Replacements in a minibinder against an Arachis replication protein A subunit

The target was replication protein A 70 kDa DNA-binding subunit D-like from Arachis, possibly a single domain of it.

Target sequence: MPLVCGQPVSDEEDFLRLSVYKTIAEIKEHNQDAVFVTAGTIKEVETEFGWWYKGCKKCRRGLKELDKKYFCPNCIRDYGFYEPRYIIHIRVIDHTDAASFVLFDGEAAKFLGVSAKDLRQSCVTKGVEKNSCPEEINKLRDIKFIFKVQLKMRNLNSYEPYAIHVLRMTNENSLVSAFLDKYNPDTVIPSV

Starting binder sequence: GESESESGSESREARLYREAMVELANDIAEPMRENGIKDPRKIARLYYLYFVRYFGEDDEENQ

All structures and outcomes here are computer predictions, untested by experiment.

The first mutant, R45P in the binder's second helix, ranked far worse than the starting design. The arginine had formed salt bridges with target E46 and E160, hydrogen-bonded to S100 and leaned against F49. With proline, the binder could not be placed confidently. Proline lacks a backbone amide hydrogen and tends to break helices, so the damage may have gone beyond the lost contacts.

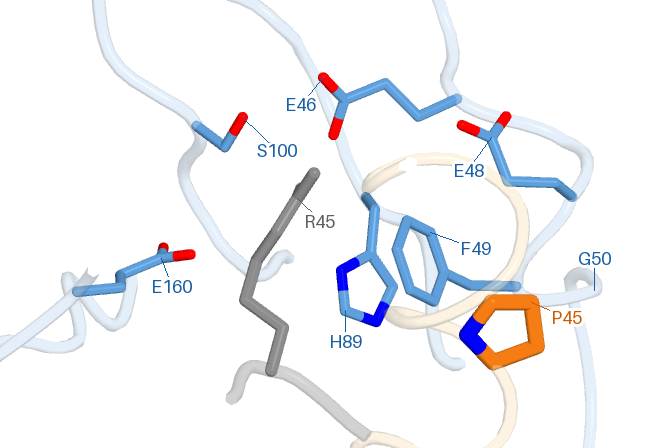
R45P overlaid on the earlier pose near target E46, F49, S100 and E160, with the old side chain gray, the new one orange and target residues blue. These views use one predicted model apiece and draw its polar contacts as dashes; the discussion ignores those that don't recur across predictions.

Y54D, further along that helix, also ranked far worse. The tyrosine had lain across target G62, L63, K64 and P73, and the mutant had no dependable binding mode. A short, charged aspartate was probably a poor substitute for a broad ring covering this surface.

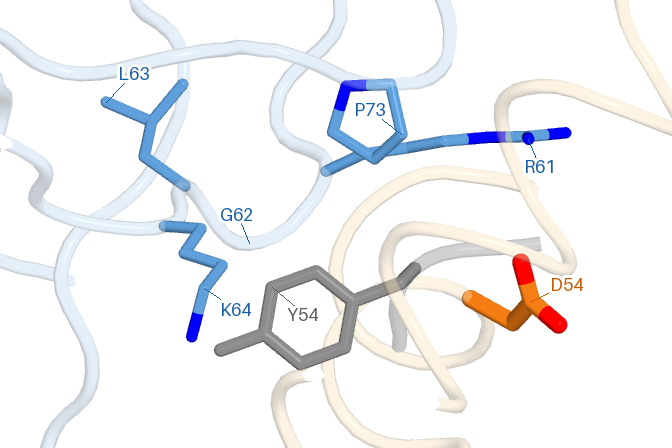
Y54D beside target R61, G62, L63, K64 and P73.

In the first helix, A20N ranked worse. The alanine's methyl group had rested against target F71, whereas asparagine left the binder's placement uncertain. A larger, polar group likely fitted badly so close to an aromatic ring.

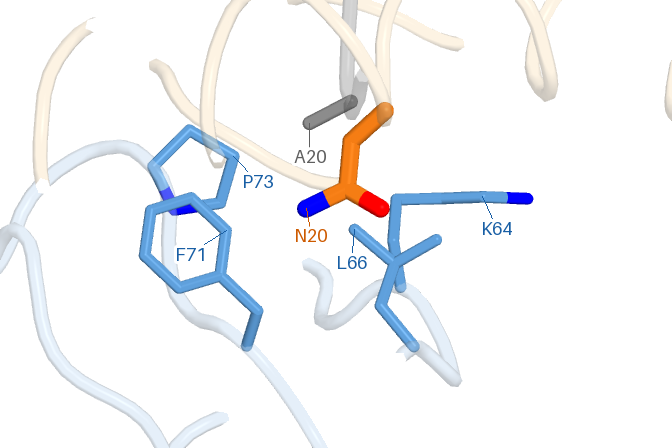
A20N overlaid on the earlier pose near target K64, L66, F71 and P73.

R45I/E61L ranked better and became the working design. In the second helix, I45 gave up the arginine's polar bonds but lay against target F49 and H89. In the binder's tail, E61 had made no consistent contact, while L61 reached target F104 and hydrogen-bonded through its backbone to R85. Binder L49 also picked up target V102, and binder Y54 bonded to the backbone of target L63, although binder R41 lost touch with target E160. Both leucine and isoleucine suit aromatic neighbors, and either could explain the gain. Since arginine proved dispensable here, the earlier proline result more likely reflected a disturbed helix.

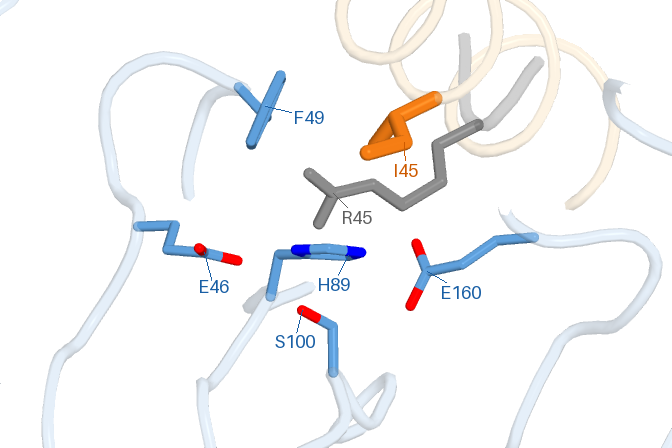
R45I with target E46, F49, H89, S100 and E160.

A20Q/G56L ranked far worse than this working design, and no reliable complex emerged. Binder A20 had fitted against target K64 and F71, while G56, just past the second helix, had made a backbone hydrogen bond to target R61. Glutamine may have crowded the site as asparagine seemed to, but leucine could also have restricted a turn that needed glycine's flexibility.

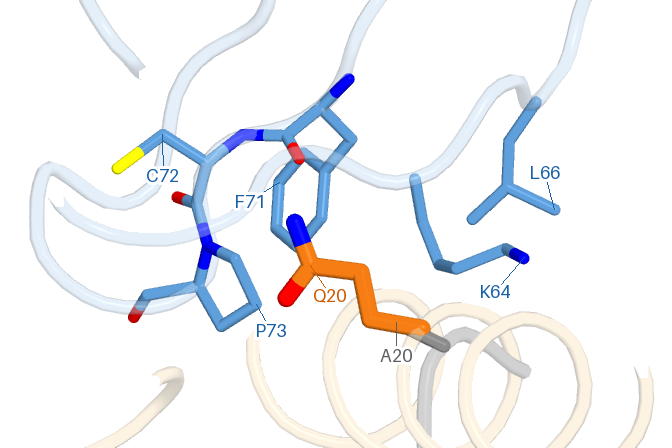
A20Q overlaid on the earlier pose near target K64, L66, F71 and P73.

Y54R ranked worse. The tyrosine had covered target G62, L63 and K64 and hydrogen-bonded to R61 and the L63 backbone. Arginine found no lasting partner, and the binder adopted a different pose. With both a negative and a positive replacement faring badly, the uncharged ring appeared to be what suited this spot.

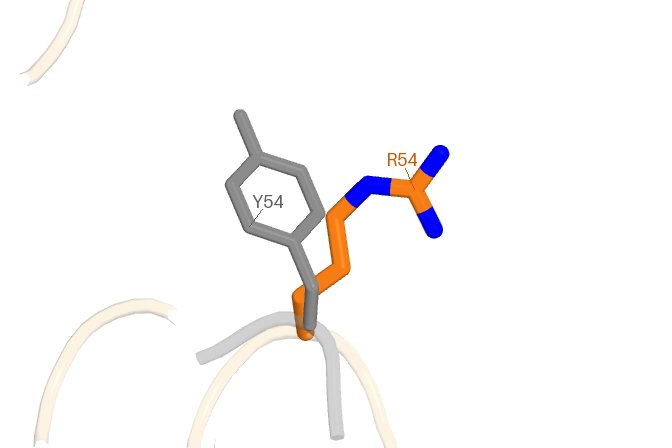
Y54R with the old binder overlaid on the new pose, with no target residue near enough to draw.

Next came L49A in the second helix, which ranked better and was carried forward. The leucine had touched target F49, I87, H89 and V102, and alanine kept only H89. Elsewhere, binder R53 gained a hydrogen bond to the backbone of target F49, binder E60 a salt bridge with target R154, and binder Q63 a contact with target F104. The binder lost its K42 contact with target F49, its I45 contact with target H89 and its Y54 bond to target L63. Perhaps the smaller side chain let the helix settle more comfortably, which would make a good fit more valuable here than extra hydrophobic contact.

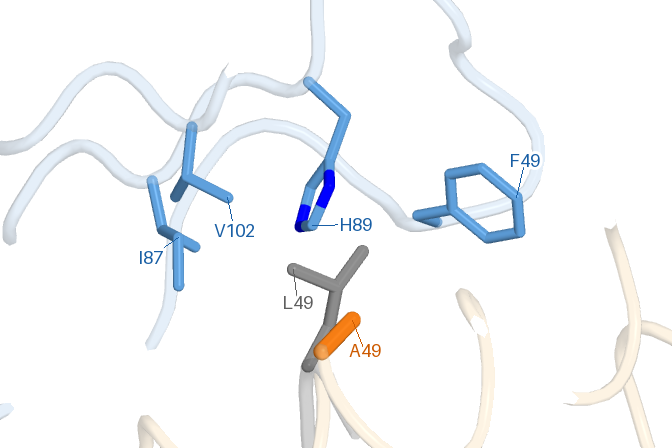
L49A among target F49, I87, H89 and V102.

A49F/E57V ranked worse. The phenylalanine regained the leucine's old partners, target F49, I87, H89 and V102. Binder position 57, in the tail, only grazed target R61 with either side chain, but neighboring binder D58 lost its salt bridge to that arginine. The result agreed with a preference for a small residue at position 49, though the change in the tail could have been responsible.

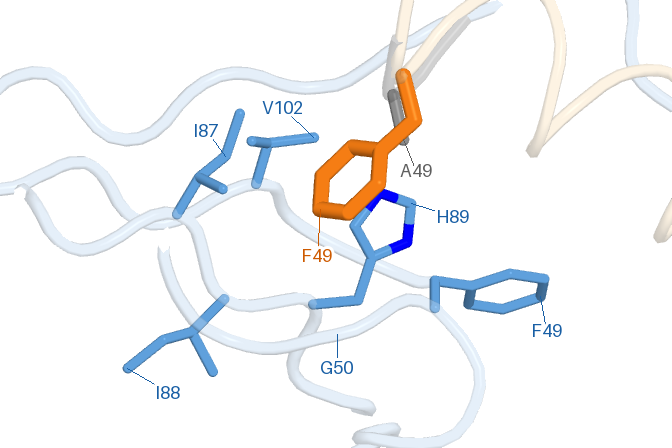
A49F among target F49, G50, I87, H89 and V102.

With P40E/Q63R the design ranked far worse. Binder P40, at the start of the second helix, had sat against target Y159. The binder's terminal Q63 had touched target F104 and L167 and made a backbone hydrogen bond with G106. The mutant's position on the target was unresolved. Each replacement brought charge to a largely nonpolar contact, a plausible cost in either place.

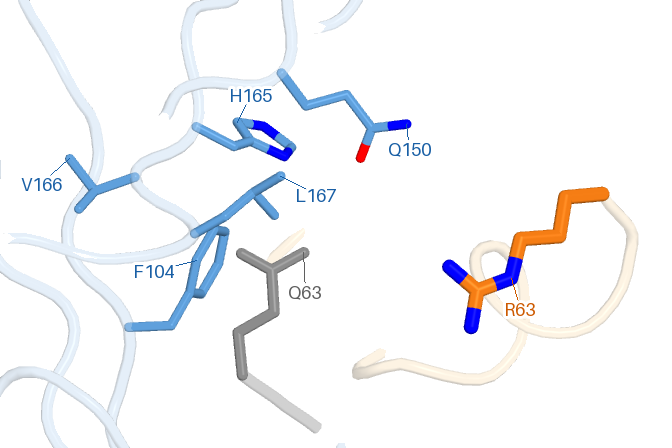
Q63R overlaid on the earlier pose near target F104, H165 and L167.

R41Y/N62Q ranked far worse as well, with no trustworthy pose. Binder R41, in the second helix, had touched target E160 while lying near the like-charged R91, and binder N62, in the tail, had hydrogen-bonded to target R60. Tyrosine removed a possible repulsion and glutamine kept the amide, so the old contacts did not readily explain so large a drop.

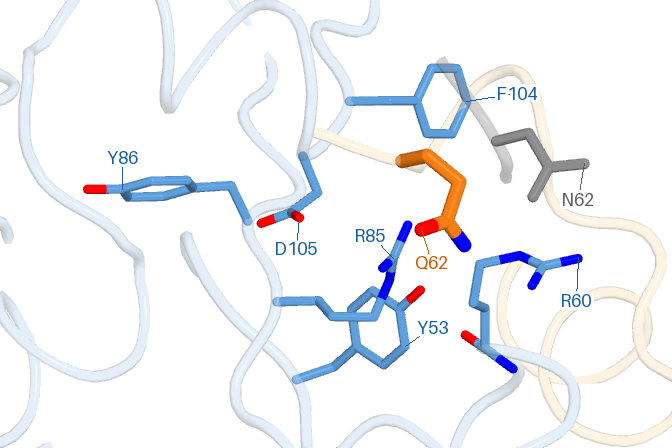
N62Q overlaid on the earlier pose near target R60, R85 and F104.

Two replacements in the first helix, L24I/P31R, ranked better and gave the next working design. Binder L24 had lacked a stable partner, whereas isoleucine met target K64. Binder P31 had only brushed target E48, but arginine hydrogen-bonded to that residue's backbone and lay along both E48 and F49. Binder I37 and K42 also gained contact with target F49. Arginine's long chain and positive tip suit an aromatic residue beside an acidic one, and removing proline may have steadied the helix. Neither replacement was tested alone.

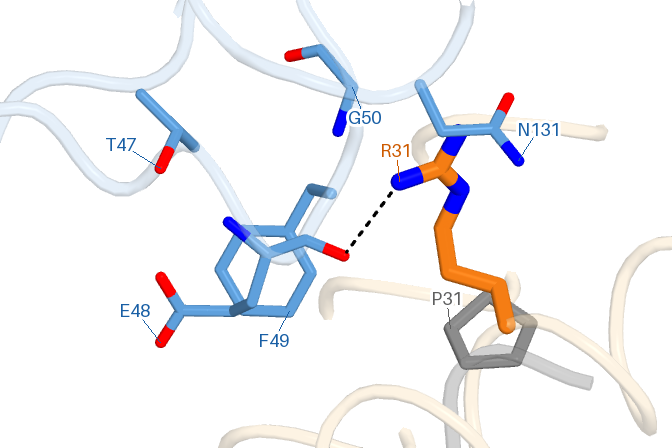
P31R beside target T47, E48, F49 and G50.

L16I/E23F, in the same helix, ranked far worse. Binder L16 had touched target L66 and F71, and isoleucine retained only F71. At binder position 23, phenylalanine turned a glancing contact with target K64 and L66 into a fuller one. However, the salt bridges from binder R12 to target D67 and D78, and from binder R15 to D67, disappeared. The new shapes may have displaced this end of the helix, costing more than the added ring supplied.

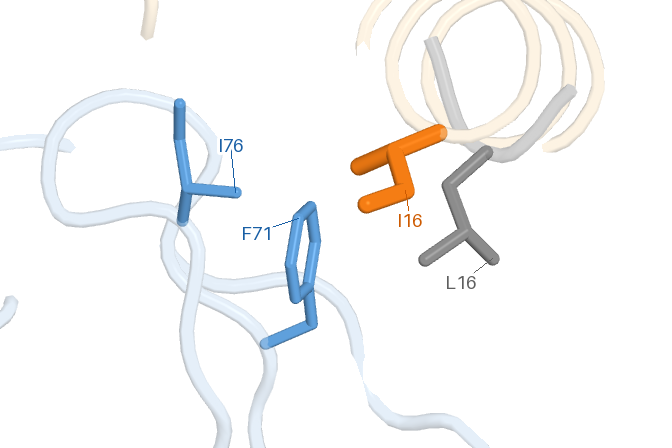
L16I near target F71 and I76, with the old binder overlaid on the new pose.

R53V/L61Y ranked about the same, so the working design stayed. In the second helix, valine lost the arginine's bond to the backbone of target F49, but kept the contacts with target Y53 and I87 and the backbone bond to G62. In the tail, tyrosine still touched target R60 and R61 and bonded to R85, trading F104 for a backbone hydrogen bond to R60. Both positions seemed tolerant, although opposing effects could have cancelled.

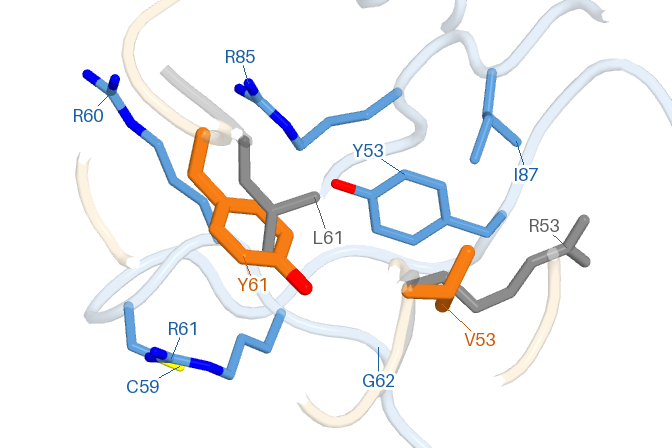
R53V/L61Y with target Y53, R60, R61, G62, R85 and I87.

The single replacement D27F, in the first helix, ranked far worse. The aspartate had formed a salt bridge with target K64, and with phenylalanine the binder had no convincing placement. A ring cannot balance a lysine's charge, which suggested that this pairing helped locate the helix.

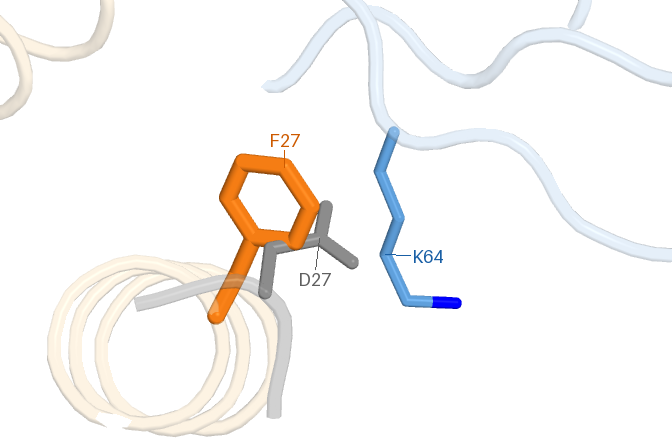
D27F beside target K64.

Y17H left the ranking essentially unchanged and was not kept. This first-helix tyrosine had touched target F71, P73 and I76, and histidine held on to F71 and P73. A smaller ring apparently covered enough of the patch.

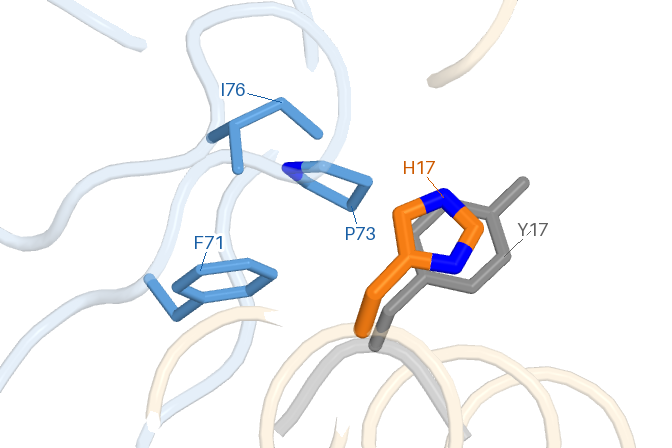
Y17H against target F71, P73 and I76.

L46W/E60R ranked far worse. In the second helix, L46 had touched target F49, and tryptophan reached E48 as well, but binder R31 lost F49 and binder I37 lost both. In the tail, E60 had touched target H165 and formed a salt bridge with K152, while arginine made no regular contact. A new bridge from binder E57 to target R154 did not compensate. Crowding around target F49 and charge reversal beside K152 were both plausible causes.

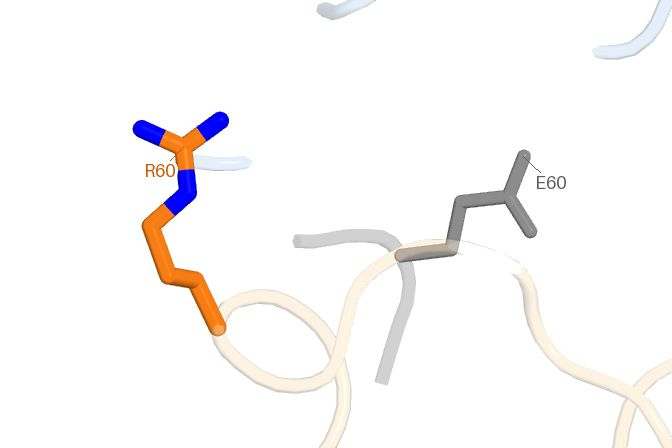
E60R with the old binder overlaid on the new pose, with no target residue near enough to draw.

R12E/K42L ranked far worse and could not be docked with confidence. Binder R12, in the first helix, had paired with target D67 and D78, so glutamate brought negative charge to an acidic patch. Binder K42, in the second helix, had paired with target E48 and touched F49, and leucine could offer no salt bridge. Either loss might have been enough.

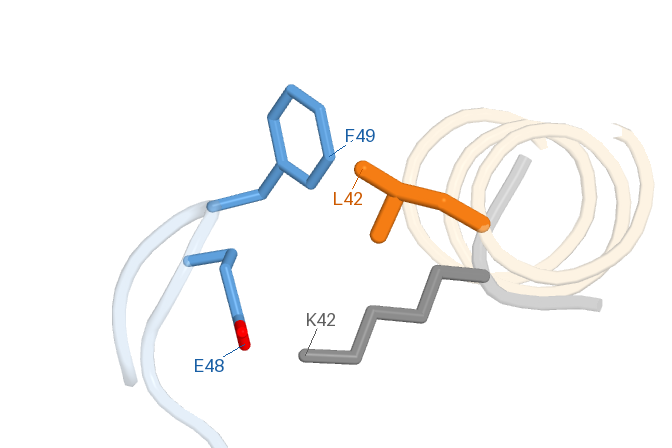
K42L beside target E48 and F49.

The best design overall carried L24I/P31R/R45I/L49A/E61L. It ranked far better than the starting design and had a confidently predicted interface.

Final binder sequence: GESESESGSESREARLYREAMVEIANDIAERMRENGIKDPRKIAILYYAYFVRYFGEDDELNQ

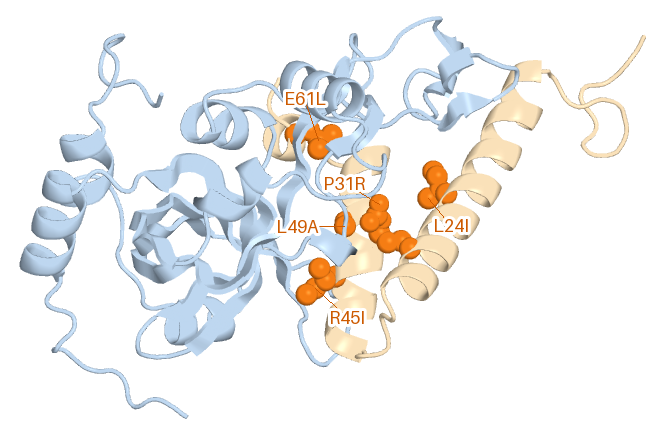
The final complex, with the target pale blue, the binder pale orange and side chains that differ from the start as orange spheres.

Along the first helix, the predictions favor positive side chains at binder positions 12 and 15 facing target D67 and D78, and an acid at 27 facing target K64. Between them, target L66, F71 and P73 are suited by leucine at binder position 16, a ring at 17 and a small alanine at 20. Around target E48 and F49, the favored combination is binder R31 and K42 with the aliphatic I37, I45 and L46. Further along the second helix, the predictions prefer alanine at 49 and tyrosine at 54, while binder Y48, never varied, lies against target R154 and H165. In the tail, they favor acidic D58 and E60 facing target R61 and K152, with leucine or perhaps tyrosine at binder position 61.

The predictions argue against proline at binder position 45, larger polar residues at 20, charge at 54 and giving up the salt bridge at 27. Less certainly, because the evidence came from paired replacements, they discourage charge reversal at 12 or 60 and bulky rings at 23, 46 or 49.